# Fitting a nanobody to a RelE/ParE family toxin

Target, a type II toxin-antitoxin system RelE/ParE family toxin from Neolewinella: MPTFALNKMELPVTASVEVCWLEIDGSAPFVDFTARMEKSGKRSDLVKLSVLFEEIAHGRQLPRNALKELKGVPAEDDWREYELRKNQIRVYFFLIPPDNNIVVMGEFKKKDKEQRKNITKFREIKAAFKAAYLRGELEEE

Starting nanobody: EVQLVESGGGLVQTGDSLRLSCAASGSNVSGYLMAWFRQAPGKQRELVARVSSSGGTSYADFAKVRFTISRDTAKQTVYLQMSSLRPEDTAVYYCAVFMLTIFYWGQGTQVTVSS

Backbone model:
């Protein structure tokens, strides 16, 4: 079974919303993604992405071109799924009600087919995480 | 703006130990994840270890047994204790801090392990 840990994203003063990124068996897909984007010359997009996370943490509504709720979540699953957008960067996170946002992974979108594969992977990770969460088997970072 | 300065690198022999230090200045880094990466010639930079603001640690597979990351928040310093060094550990070691979505990097310190 995968081991999961949550790492709080240190943000400016937040009203009531937390943002964390997910660690899986010691791997940190979101952190690793940001390192790859920086190496490929996308640091300015990452800076703008951090502004969007600050807006989320303050509870502000984002434009539809920046944040999209993913469809296809079963009715019985109240953990909503989201895609944060900045240029070609896509970041996938889910919400543990009422206010804990769990960032799982990012991608540099080139083709819809590859994006669909990454969303499937995101959902597999979420399902495994939720199973561990419900068993009380999480490490908080 | 944050500045990271690594120290403790050098030339050592197989089996030796080294302790790398990274001092942060210009900003308070106590609330952020810090990490060590390394880059051997002709290879991509790879994670060695990271430590969260709460003290939780994580390691790459090659580092799990032989390396220990730690931090001293009062001194704004992160350490990498390396034991049982091997020639394949030869690399430039970089200290990094992860602030929101951005890594900030030190200049790096060379570690060379001879047989």

The site spanned the target's helices from F30 to E54, strand residues including W21, and neighbouring loops, among them the acidic tail E139 to E141. The nanobody's CDR3 lay against the helices, CDR1 touched target E10 and W21, and CDR2 reached target G26 and the tail. Numbering runs sequentially along each chain, not by an antibody scheme.

All structures and outcomes here are a model's predictions, with nothing measured in a lab. Each variant was made from the running best and compared with it.

## CDR1 and CDR2 near the target's two ends

The first variant, Y32M/S54R, was predicted to bind much more tightly. Binder S54 had simply rested against target E141. Arginine kept that contact, reached target A5, hydrogen-bonded to N7 and the L6 backbone, and formed a salt bridge with E139. Binder M32 only grazed target E10, where tyrosine had packed, and binder W105 lost its hydrogen bond to target E38.

A long, positive side chain suits an acidic tail, though the two mutations were not tested separately. Both were carried forward.

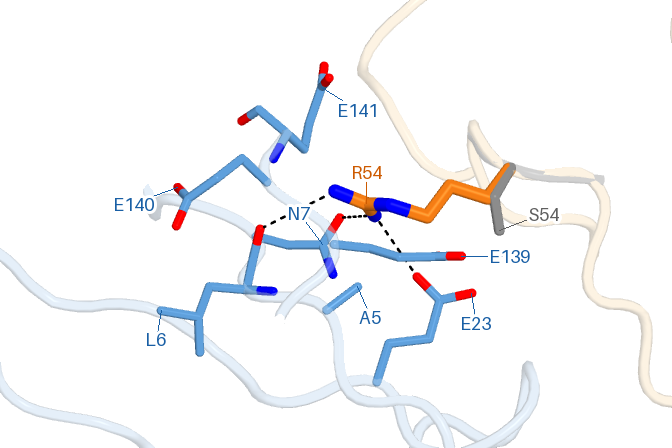
S54R near target A5, L6, N7 and E139 to E141, with the old binder laid onto the new pose, the old side chain gray, the new one orange and target residues blue. Each close-up shows one of several predicted models, with close polar atoms joined by dashes; the description keeps to bonds found in a majority of the models.

## CDR3 against the helices

T101N reduced predicted binding. Threonine had nestled among target F30, L49, S50 and F53 while hydrogen-bonding to the L46 backbone. Asparagine touched only target M9 and F30, and neighbouring binder L100 traded some packing for a backbone hydrogen bond to target S50. This largely hydrophobic niche probably prefers threonine's compact pairing of methyl and hydroxyl to an amide.

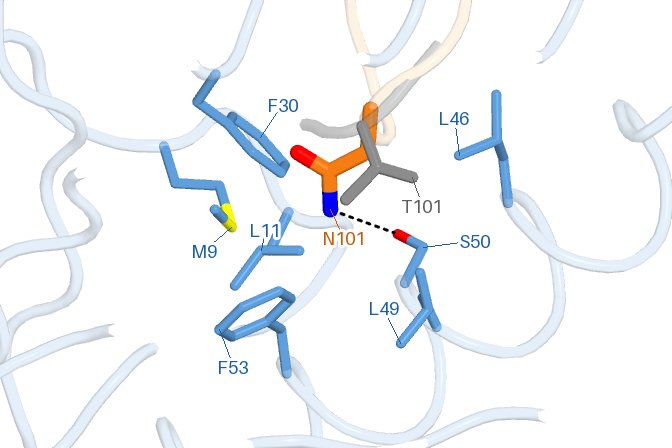
T101N among target M9, F30, L46, L49, S50 and F53.

L33I/L100R was expected to reduce affinity sharply. Binder I33 kept target W21 but lost V31. At binder position 100, arginine gave up leucine's contact with target L11, while gaining a salt bridge to E54 and hydrogen bonds to S50 and the E10 backbone. Binder W105 also came off target E38. The new polar bonds apparently could not repay the lost packing, although either mutation could be responsible.

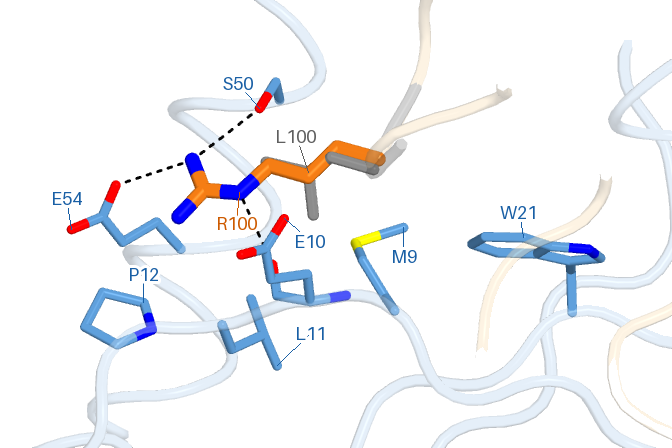
L100R beside target M9, E10, L11, S50 and E54.

## CDR2 and CDR1 against the target's loops

With R50F, the nanobody was far less likely to bind, by the model. Arginine had made a hydrogen bond to the target's G26 backbone and a salt bridge with D32. Phenylalanine can make neither, and it sat against target L11 and P12 instead, while binder I102 and F103 lost their contacts with target R43. Removing every polar group from this side chain may have released an anchor.

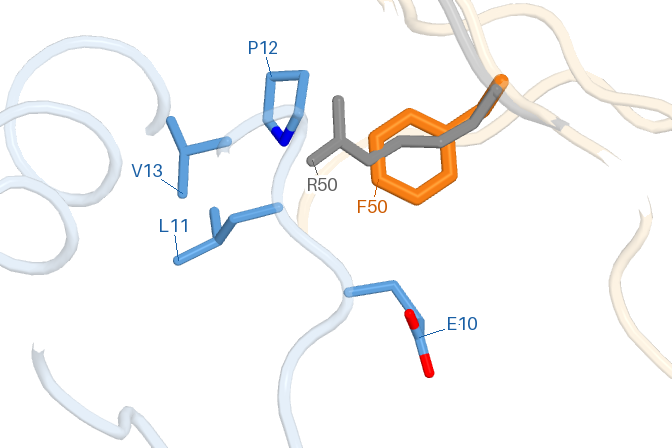
R50F near target E10 to V13, with the old binder laid onto the new pose.

M32H was predicted to bind more weakly. Histidine packed against target E10, which methionine had only brushed, and binder W105 regained its hydrogen bond to target E38. These added contacts do not explain the decline.

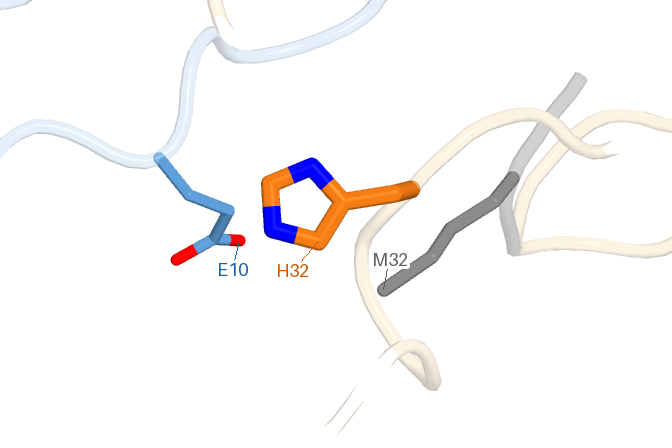
M32H next to target E10.

## CDR2 and CDR3 across the site

Predicted binding fell steeply with R54S/I102R. Binder R54 had linked the target's A5 to N7 strand with its tail, and I102 had lain against target R43, L46 and V47. The model could not place this variant reliably, so its contacts are unknown. Serine lacks arginine's reach and charge, and a new arginine could repel target R43, so either change might have hurt.

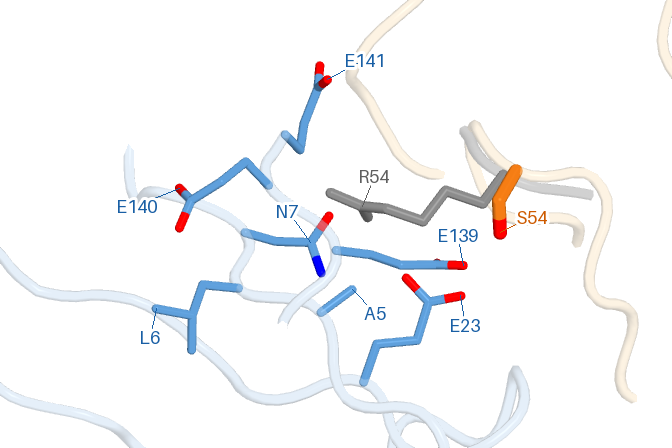
R54S near target N7 and E139 to E141, with the variant laid onto the earlier design's pose.

S52I/M99I was expected to reduce affinity. Binder S52 had hydrogen-bonded to target E23, whereas isoleucine merely skimmed N7, W21 and E23. Binder position 99 had no consistent contact before or after, and W105 recovered its bond to target E38. Losing the serine hydroxyl is a plausible cause, but an effect of M99I on loop shape cannot be excluded.

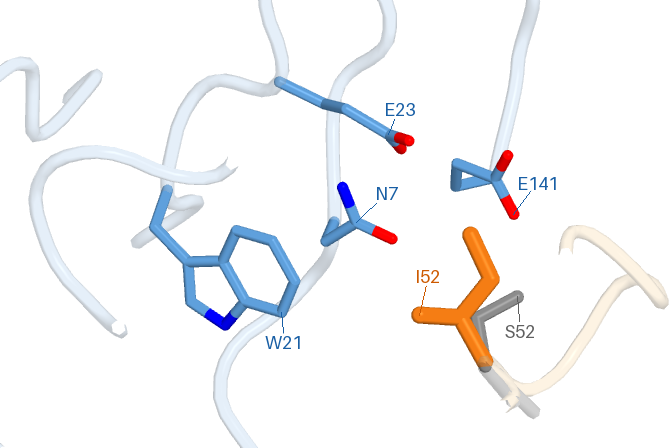
S52I near target N7, W21 and E23, with the old binder laid onto the new pose.

I102P made binding much less likely, by the model, and left no dependable picture of the complex. Proline probably cannot reproduce isoleucine's fit against target R43, L46 and V47. It also constrains the backbone, which could distort the rest of CDR3.

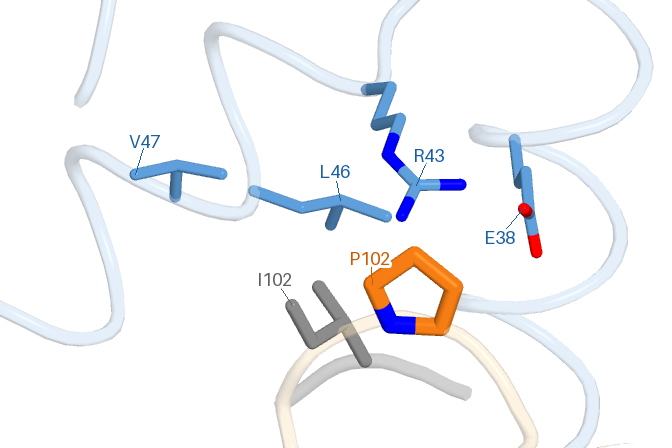
I102P with target E38, R43, L46 and V47.

S53G/R54S was predicted to bind far more weakly, and the nanobody sat differently. Binder position 53 lost its light touch on target N7 and E141. Serine at 54 kept none of arginine's strand and tail contacts and only grazed target E54. Both variants that removed binder R54 thus fared badly, suggesting that it mattered, though each carried a second mutation.

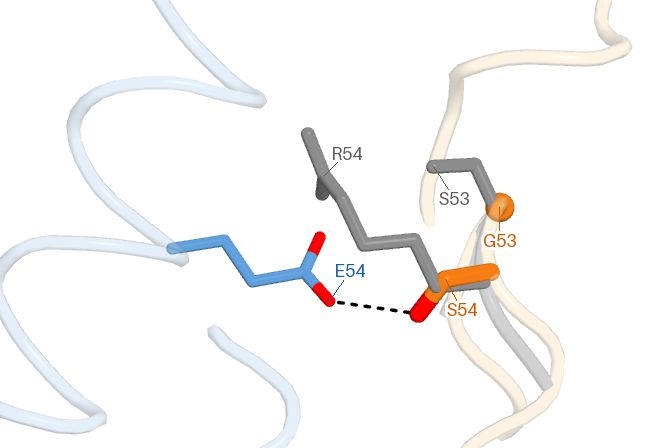
S53G/R54S with target E54, the old binder laid onto the new pose.

## The rim of the interface

Y104D left predicted binding essentially unchanged. Tyrosine and aspartate alike made only glancing contact with target R43, and binder M99 picked up a contact with target E10. The new negative charge formed no salt bridge, perhaps because this position was too peripheral. The mutation was not kept.

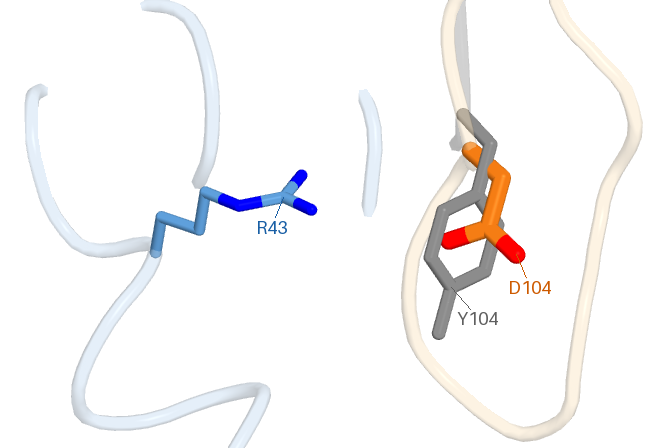
Y104D beside target R43.

N28T improved predicted binding and joined the running best. Neither asparagine nor threonine made lasting contact with the target, so the contacts offer no explanation. An indirect effect on the shape of CDR1 is possible.

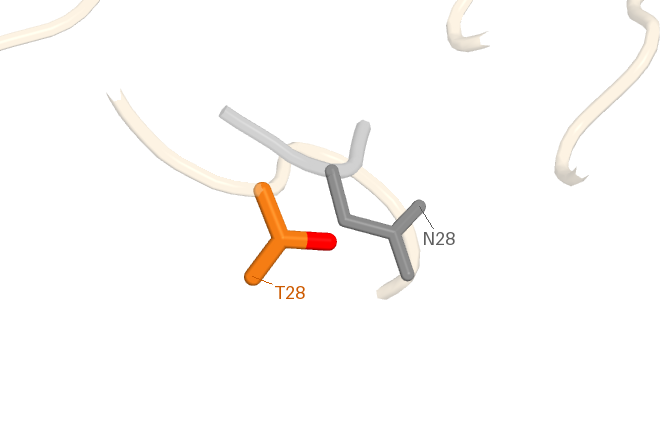
N28T, with no target residue close enough to be drawn.

## Around target W21, V31 and D32

L33E/F98Y was expected to reduce affinity greatly. Binder L33 and F98 had together covered target W21, F30, V31 and T34. In the altered pose, binder E33 lay against target P12, near the like charge of target E54, and binder Y98 moved to target E10. A mostly hydrophobic patch is probably a poor home for added charge and polarity, though the two effects cannot be separated.

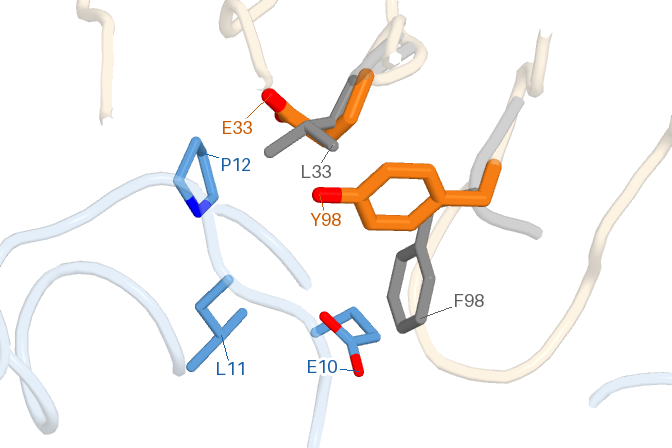
L33E/F98Y near target E10, L11 and P12, with the old binder laid onto the new pose.

R50Y was predicted to bind more tightly, and it was carried forward. Arginine had touched target A28, bonded to the G26 backbone and paired with D32. Tyrosine lay along target S27, A28, V31 and D32, hydrogen-bonding to D32 and the A28 backbone. Binder S58 also gained packing against target S27.

The salt bridge was therefore dispensable. The contrast with phenylalanine, tried on an earlier running best, suggests that a ring helps here when it carries a hydroxyl to keep a polar link.

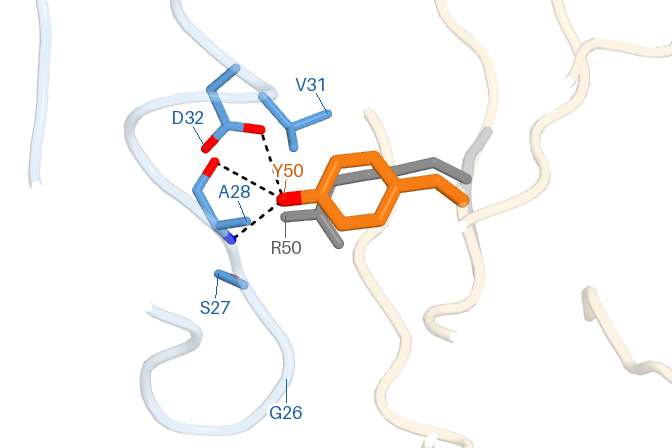
R50Y against target G26, S27, A28, V31 and D32.

## The hydrophobic side chains of CDR1 and CDR3

L33I/I102V strongly reduced predicted binding. Binder L33 had contacted target W21 and V31, and binder I102 had contacted target R43, L46 and V47, but no trustworthy pose emerged for the variant. One mutation moves a branch point and the other removes a single carbon, so exact shape appears to matter at one or both positions.

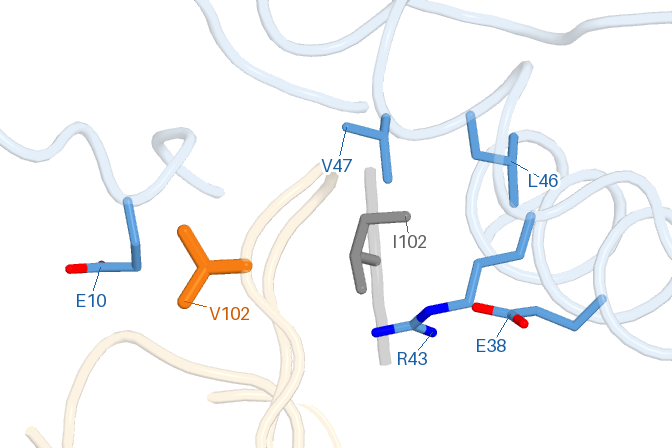
I102V near target R43, L46 and V47, with the variant laid onto the earlier design's pose.

By the model, L100F/F103Q was much less likely to bind. At binder position 100, phenylalanine kept target M9 and S50 and exchanged E10, L11 and E54 for V19, W21, F30, F53 and V103. Binder F103 had packed against target V31 and A35, with a backbone hydrogen bond to R43, but glutamine held no stable contact. Contacts also shifted around binder F37, Y50, R54 and S58. Losing the ring at binder position 103 may have outweighed the new packing, or the bulkier F100 may have displaced the loop.

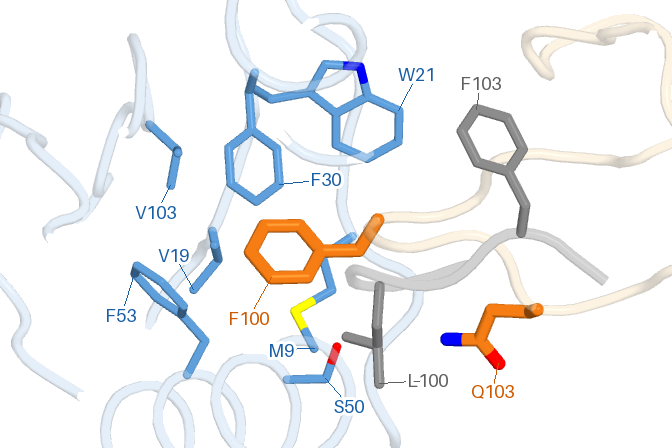
L100F/F103Q with target M9, V19, W21, F30, S50, F53 and V103.

## What this target wants from a binder

The best design overall carried N28T/Y32M/R50Y/S54R. It had a confidently modelled interface and was predicted to bind much more tightly than the starting nanobody.

Final sequence: EVQLVESGGGLVQTGDSLRLSCAASGSTVSGMLMAWFRQAPGKQRELVAYVSSRGGTSYADFAKVRFTISRDTAKQTVYLQMSSLRPEDTAVYYCAVFMLTIFYWGQGTQVTVSS

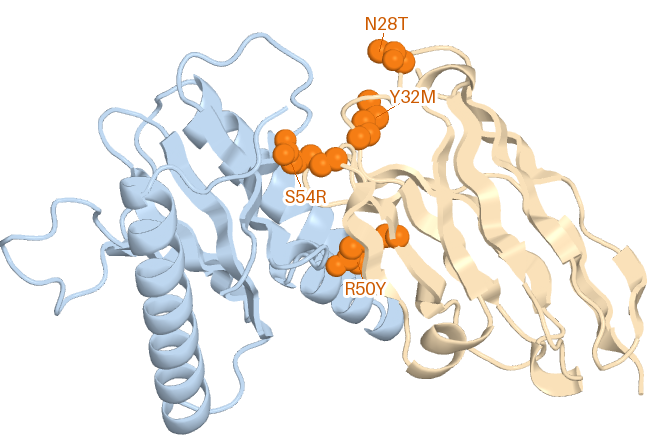
The whole final complex, with the target pale blue, the binder pale orange and side chains that differ from the start as orange spheres.

The predictions favor a closely fitted, mostly hydrophobic centre. Binder L33 and F98 covered target W21 and V31, binder L100 lay against target M9 and L11, and binder I102 and F103 rested on the helices. Among them, binder T101 supplied a small side chain able both to pack and to hydrogen-bond.

Around that centre, the predictions favor hydrogen-bonding side chains in CDR2: tyrosine at 50 for target A28 and D32, serine at 52 for target E23, and arginine at 54 for the acidic tail, where it finally bonded to the E139 and E140 backbone. In CDR1, they prefer threonine to asparagine at 28 and methionine to histidine at 32, for reasons the contacts do not reveal.

They argue against proline at binder position 102, asparagine at 101 and a ring without a polar group at 50. The paired mutations also caution against putting charge into the centre, reshaping its hydrophobic side chains or stripping CDR2 of its polar links. Extra contacts alone were no guarantee of better predicted binding.